# Mutating a nanobody against ICEBs1 excisionase

Target, the ICEBs1 excisionase from Bacillota: MALLNVDQVMDVLNVRQSQAYQIIRDLNAELKEQGYRVVRGKVEERYLLEQYRLAEVLNEPKNNKN

Starting nanobody (VHH): EVQLVESGGGLVQPGGSLTLSCAASGFTIRYNAMAWYRQAPGKKRELVAGIKYDGSTKYMDSVKGRFTISRDNAKNSVYLQMNSLRAEDTAVYYCATAVPVDVGGRVVTEPLWGQGTLVTVSS

Predicted complex (target, then binder):
């Protein structure tokens, strides 16, 4: 299970450093409420990818018929 | 600017092989699930194969054993090896993923599609 640091979160989500720190803090608060242990300044990779819907193969677009 | 560009389509005989490539730019695919879809005339677009960030794969039943999806994160590319091609494989093939987009200080995820590459299997 990989932990991502702020630079990696910036890369994953294409966000600035201050925004990345806020995201890490918010996701770790959620994980702590669920009973998981967290590491300050890092976030579990799978959780980040799941919350931002990057981990799953997308189904299909909603636009075109045919 | 983020984009996906497919290449490698063409005309092949039944039983032939093709390799499709999908090059990503403007983002790294390392963290993304990537997929190939296809659409034949008059039909719905359908998932052909997918590959997750950890390398795990899935395939539609009719292509299992004939098609192989792979990723090369260093080249920022995804491939579809198509063997034992059949007439029913004729379609436009699309590469697809989800990308994060900053909207008003929030990160949301949007679908990203390539333009497609035509594969025609005909004797």
């Amino acid at each position: 299970m990989a932990l991502l640091n702020v630079d990696q979160v910036m890369d994953v989500l294409n966000v600035r450093q201050s925004q990345a720190y806020q995201i890490i803090r918010d996701l770790n608060a959620e994980l702590k409420e669920q009973g998981y242990r967290v590491v300050r300044g890092k976030v579990e990779e799978r959780y980040l990818l799941e919350q931002y819907r990057l981990a799953e193969v997308l189904n299909e677009p909603k636009n075109n018929k045919n | 600017e983020v984009q996906l560009v497919e290449s490698g389509g063409g005309l092949v005989q039944p039983g032939g092989s093709l390799t499709l490539s999908c090059a990503a730019s403007g983002f790294t695919i390392r963290y993304n699930a990537m997929a190939w879809y296809r659409q034949a005339p008059g039909k719905k677009r359908e998932l052909v194969a997918g590959i997750k960030y950890d390398g795990s794969t899935k395939y539609m039943d009719s292509v299992k054993g004939r098609f192989t999806i792979s990723r090369d994160n260093a080249k920022n590319s995804v491939y579809l090896q198509m063997n034992s091609l059949r007439a029913e494989d004729t379609a436009v093939y699309y590469c697809a993923t989800a990308v994060p987009v900053d909207v008003g200080g929030r990160v949301v995820t949007e679908p990203l599609w390539g333009q497609g590459t035509l594969v025609t299997v005909s004797s």

The site combines helical target residues, including V12, L13, Q19, E45, R46, L49 and Y52, with the target loop from R53 to L58. Below, target residues are always marked as such, and all others belong to the nanobody. Numbering runs sequentially along each chain, without an antibody scheme.

Nothing here is measured: all structures and effects come from computational prediction. Each round mutates the reference, the best design so far, and is judged against it.

## Round 1: I51W

I51 in CDR2 only grazes target V57. With tryptophan, predicted affinity falls sharply. No reliable pose emerges; the bulky ring may disturb the nanobody's own packing.

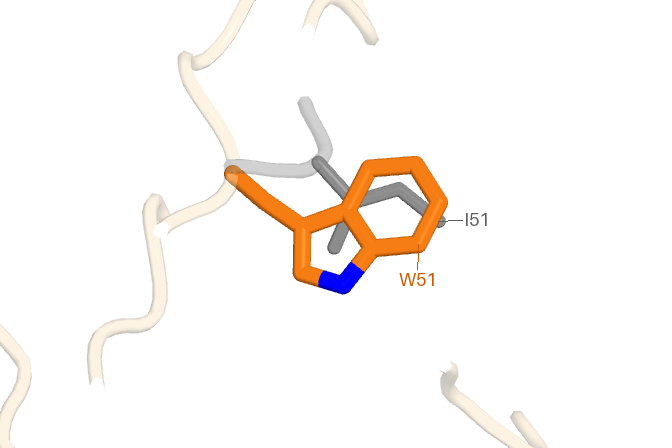
I51W, with the old side chain gray and the new one orange; target residues, blue elsewhere, are too distant to draw. Dashes in these pictures mark polar contacts in a single prediction; the discussion ignores those that don't recur across predictions.

## Round 2: A98N

A98 in CDR3 lightly touches target R53, L54 and L58. Asparagine is predicted to be tolerated, without gain, and the reference stands. N98 hydrogen-bonds to the backbone of target R53 and E56 and rests against target L58. The cost of burying its amide may offset these bonds.

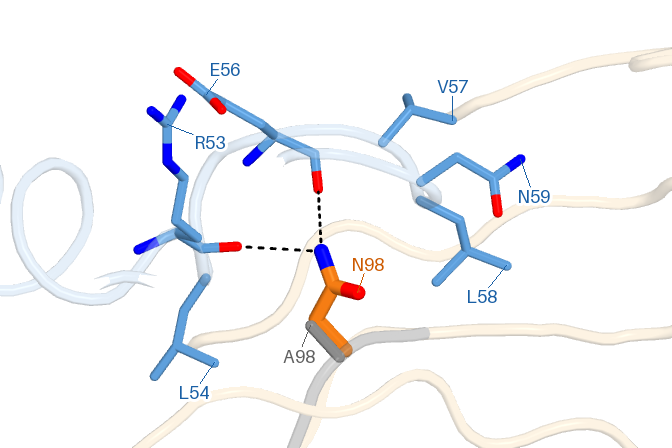
A98N beside target R53, L54, E56 and L58.

## Round 3: A35M and P100E

A35 in CDR1 brushes target V57, and P100 in CDR3 lies against target L13. The pair is predicted to diminish binding greatly. The pose becomes uncertain. A charge beside leucine or crowding by methionine could be responsible.

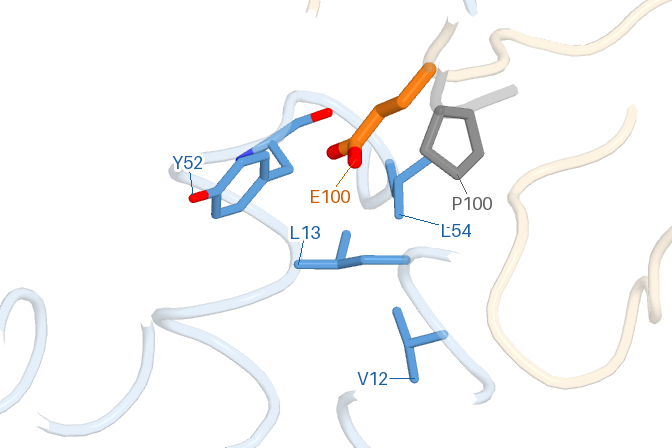
P100E laid onto the reference pose, with target V12, L13, Y52 and L54.

## Round 4: D102T

D102 in CDR3 has no persistent target contact. Predicted affinity is about level with threonine, which is not kept. T102 just reaches target N14, V15 and Q19, probably too lightly to matter.

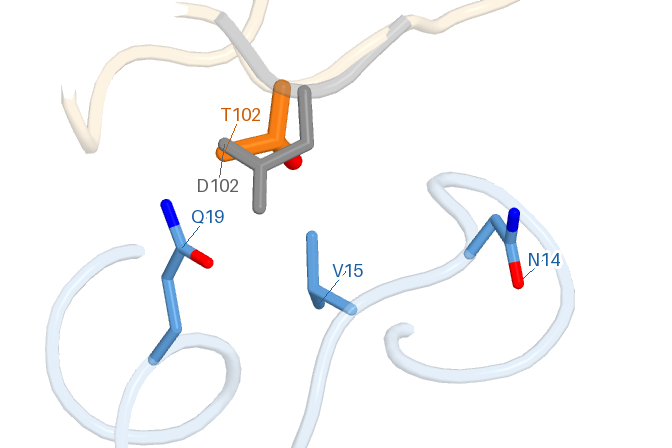
D102T near target N14, V15 and Q19.

## Round 5: Y31L and V107F

Y31 in CDR1 covers target V12, while V107 in CDR3 meets target L13 and Y52. Together the mutations are predicted to be severely damaging. The complex cannot be modelled confidently. Both replacements are hydrophobic, which suggests a problem of shape at one or both positions.

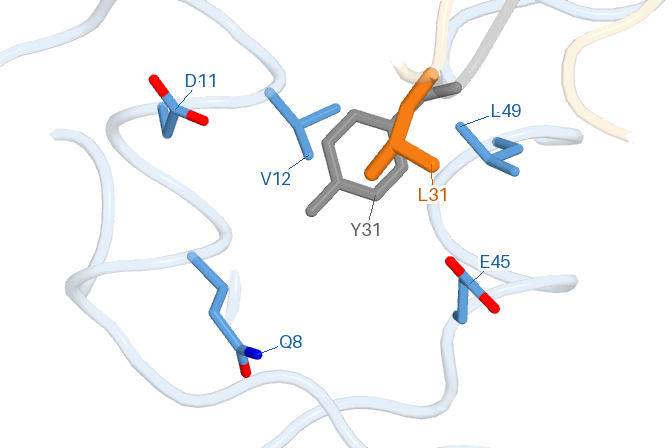
Y31L with target Q8, D11, V12, E45 and L49.

## Round 6: A98P and R106I

In CDR3, A98 skims target R53, L54 and L58, and R106 has no steady partner. Predicted affinity falls. No dependable pose shows why, though proline could strain CDR3, or isoleucine could alter how it folds.

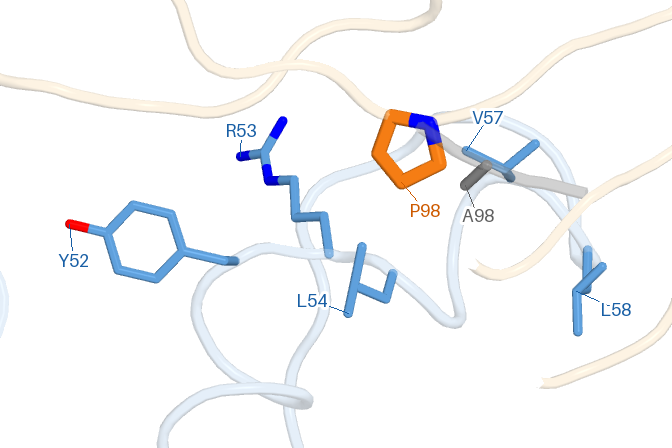
A98P beside target R53, L54 and L58.

## Round 7: Y31L

Y31, which rests on target V12, now changes alone. Leucine is predicted to diminish binding steeply, and the pose is again unresolved. This mutation is enough to account for round 5, leaving the effect of V107F unknown. Leucine probably cannot replace the broad aromatic ring.

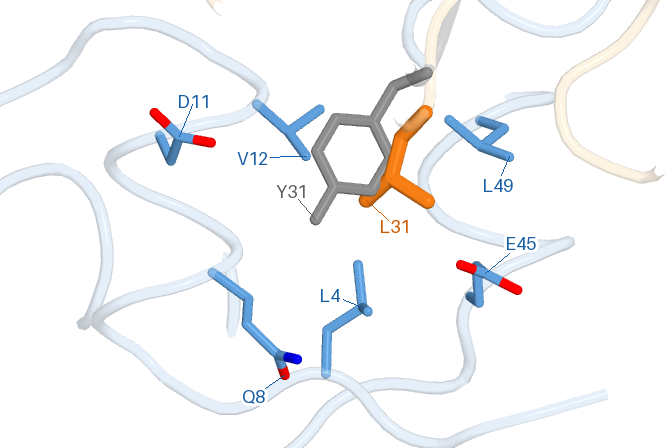
Y31L among target L4, Q8, V12, E45 and L49.

## Round 8: K58P and T109L

K58 in CDR2 leans on target V57. T109 in CDR3 hydrogen-bonds to the backbone of target Y52 and contacts target L54. Predicted affinity falls a long way, with no trustworthy pose. Leucine lacks the bonding hydroxyl and proline can distort a strand, so either may contribute.

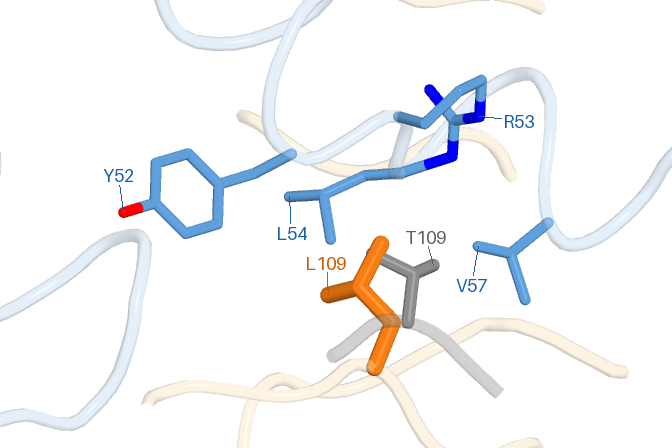
T109L near target Y52, R53, L54 and V57.

## Round 9: Y53H

Y53 in CDR2 sits against target E45 and L49. Histidine is predicted to be tolerated but no better, so tyrosine stays. H53 retains the contact with target L49 and hydrogen-bonds to target E45, apparently an even trade for the larger ring.

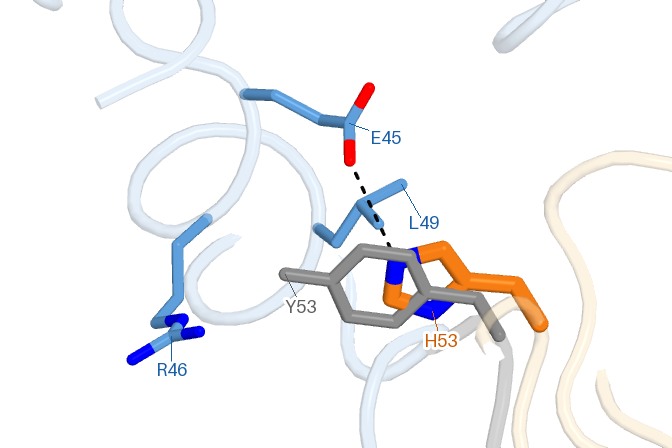
Y53H with target E45, R46 and L49.

## Round 10: V107Q and P111W

V107 contacts target L13 and Y52, while P111, also in CDR3, grazes target L58. The combination is predicted to be damaging. Its contacts are uncertain, but a polar amide may suit the hydrophobic patch poorly, or tryptophan may not fit.

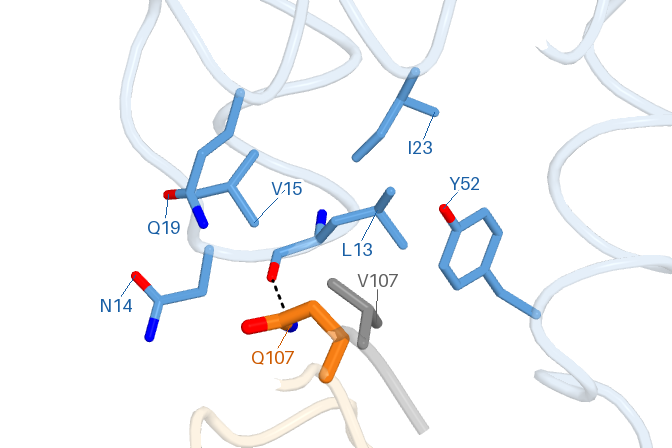
V107Q near target L13, Q19, I23 and Y52.

## Round 11: N32H

N32 in CDR1 makes marginal contact with target L54. Predicted affinity rises with histidine, and this design becomes the reference. H32 touches target L54 just as faintly, so the contacts do not explain the gain.

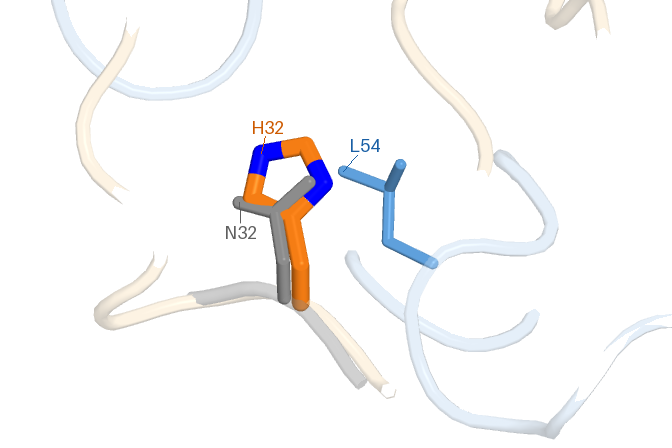
N32H beside target L54.

## Round 12: A98N

In the reference carrying H32, A98 packs against target L58. Asparagine leaves predicted affinity essentially unchanged and is not adopted. N98 keeps that contact and bonds to the backbone of target R53. H32 settles onto target L54, and A96 and W113 onto target L58, while L47 leaves target V57. These shifts seem to cancel.

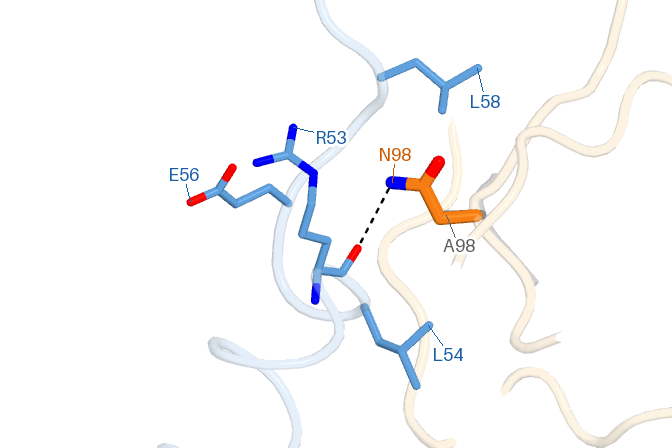
A98N with target R53, L54, E56 and L58.

## Round 13: P100F

P100 rests against target L13. Phenylalanine is predicted to be highly damaging, and no clear binding mode remains. Compact, rigid proline may both fit this spot and shape CDR3, which would also be consistent with round 3.

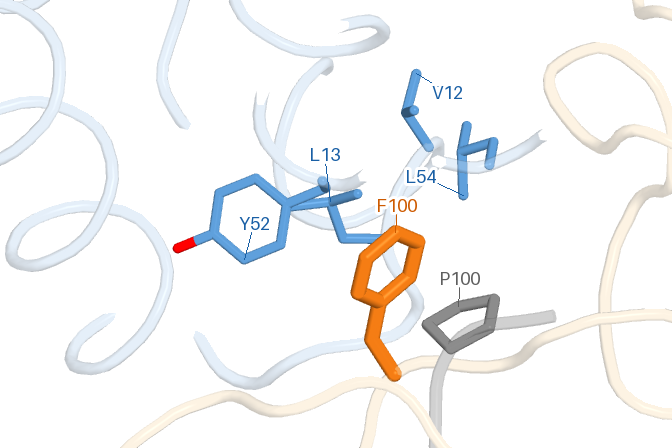
P100F near target V12, L13, Y52 and L54.

## Round 14: Y31V

Y31 now spans target V12 and L49. With valine, predicted affinity falls. V31 still touches both, but presumably covers them less fully than a ring. The contacts do not show why leucine costs more in the earlier background.

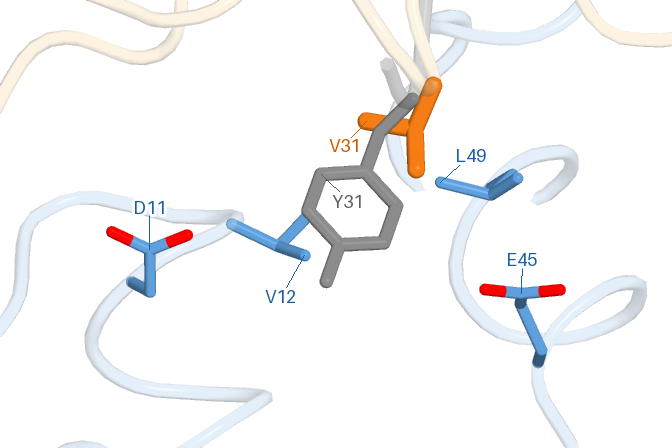
Y31V with target D11, V12, E45 and L49.

## Round 15: K52G and A98N

K52 in CDR2 forms a salt bridge with target E56, and A98 contacts target L58. The pair is predicted to boost binding, and both mutations join the reference.

G52 has no stable contact. N98 bonds to the backbone of target R53 and E56 and packs against target L58. H32, A33 and A96 gain contacts with target L54, A55 and L58, respectively. Since A98N alone is neutral, K52G appears to matter, by itself or with N98. Removing lysine may let the target loop settle closer, outweighing the lost salt bridge.

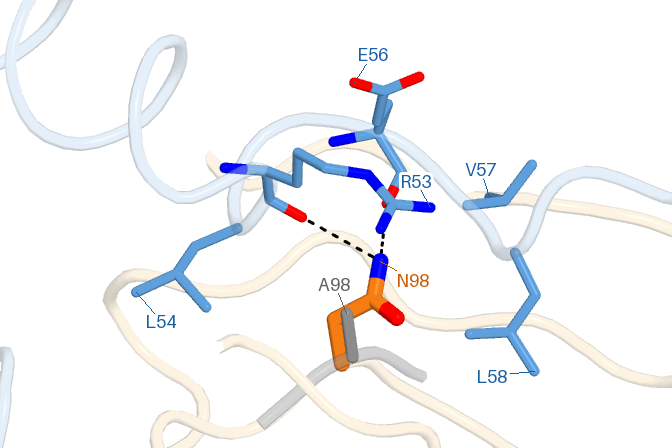
A98N alongside target R53, L54, E56, V57 and L58.

## Round 16: Y53Q and K58F

Y53 lies on target L49 and A55, and K58 on target V57. Predicted affinity falls heavily, and the nanobody cannot be placed with confidence. Given that histidine is tolerated, position 53 may need a ring, but K58F could equally be the cause.

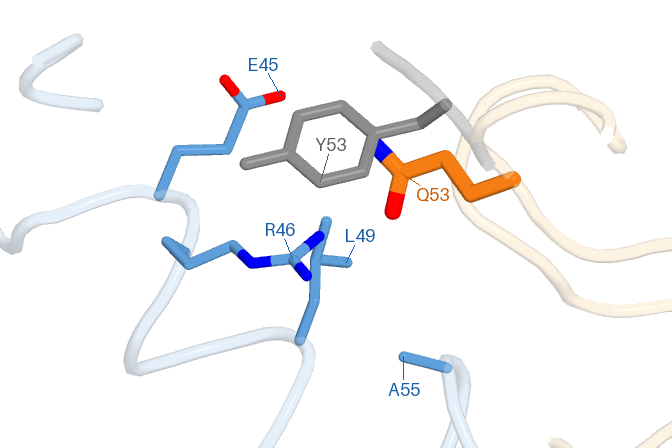
Y53Q near target E45, R46, L49 and A55.

## Round 17: A33G and D102N

A33 in CDR1 shares a backbone hydrogen bond with target L54 and touches target A55, E56 and V57. D102 has no lasting contact. These mutations are predicted to be advantageous, and both are carried forward.

G33 makes backbone-to-backbone bonds with target L54 and A55, while N102 only brushes target Q19. Y53 gains a backbone bond with target A55 and packing against target E45 and R46. Packing is lost between H32 and target L54, and from Y37 and A96 to target L58. Removing the methyl group plausibly lets the backbones pair more closely, although neither mutation is tested alone.

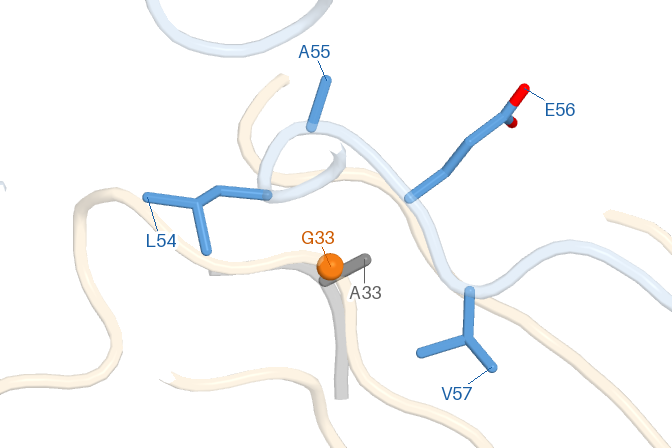
A33G beside target L54, A55, E56 and V57.

## Round 18: R30H and T109Q

R30 in CDR1 forms a salt bridge with target E45, and T109 bonds to the backbone of target Y52. Changing both is predicted to diminish binding drastically. No convincing pose results. Histidine is shorter than arginine and mostly neutral, and glutamine may overshoot threonine's partner, so either polar contact could fail.

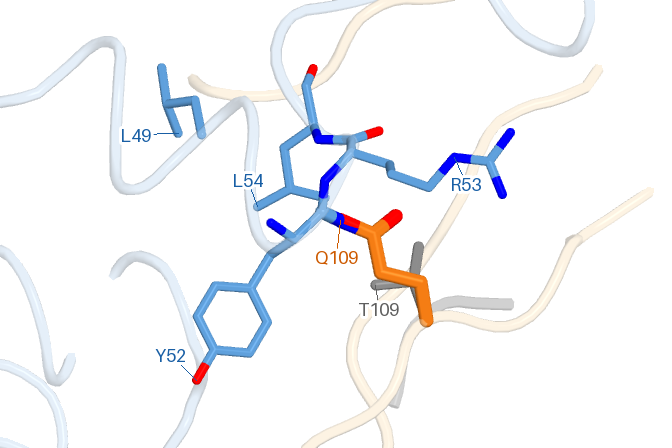
T109Q with target L49, Y52, R53 and L54.

## Round 19: G52N and N98K

G52 scarcely reaches target A55 and E56, and N98 bonds to the backbone of target R53. Predicted affinity falls sharply, so the reference stands.

N52 contacts target A55 and bonds to its backbone, while K98 brings a positive charge close to target R53. V107 and T109 gain packing, but G33 loses its bond to target A55, A35 leaves target V57, and Y53 leaves target R46. Charge repulsion and renewed crowding at position 52 are both plausible causes.

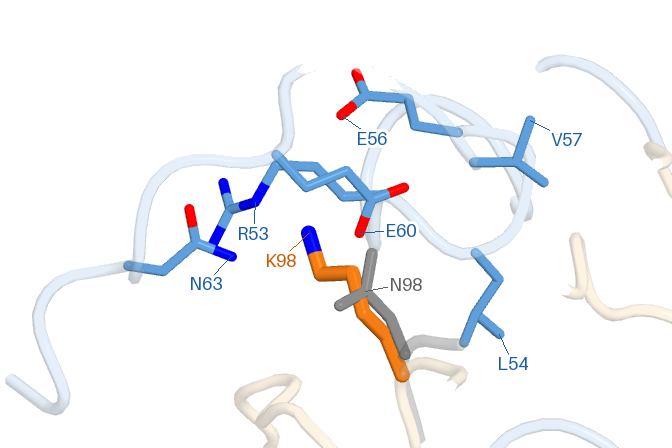
N98K near target R53, L54, E56 and V57.

## The resulting design

The best design overall: EVQLVESGGGLVQPGGSLTLSCAASGFTIRYHGMAWYRQAPGKKRELVAGIGYDGSTKYMDSVKGRFTISRDNAKNSVYLQMNSLRAEDTAVYYCATNVPVNVGGRVVTEPLWGQGTLVTVSS

It carries N32H, A33G, K52G, A98N and D102N. Its predicted affinity is far above that of the start, and its interface is modelled confidently.

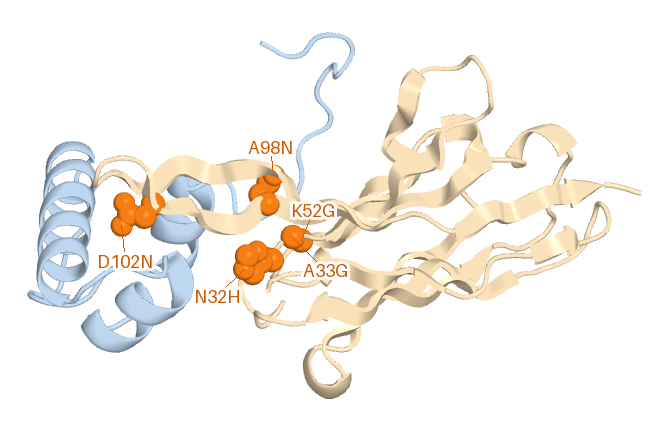
The whole final complex, with the target pale blue, the nanobody pale orange and mutated side chains as orange spheres.

## What this target wants from a binder

The predictions favor hydrogen bonds to the target backbone from Y52 to A55, supplied by the side chains of T109 and N98 and the backbones of G33 and Y53. Glycines at 33 and 52 seem to make room for this, though each arrives with a second mutation. Histidine is favored at 32 for reasons that remain unclear.

On the helices, the predictions favor an aromatic Y31 over target V12 and L49, and accept tyrosine or histidine at 53. Compact P100 and V107 cover target L13 and Y52, respectively, and the G105 backbone bonds to target Q19. Salt bridges join R30 to target E45 and D54 to target R46. Position 102 appears permissive.

The clearest things to avoid are leucine or valine at 31 and bulky aromatics at 51 or 100. Paired mutations also argue, less firmly, against positive charge at 98, negative charge at 100, and replacing R30, K58, V107 or T109.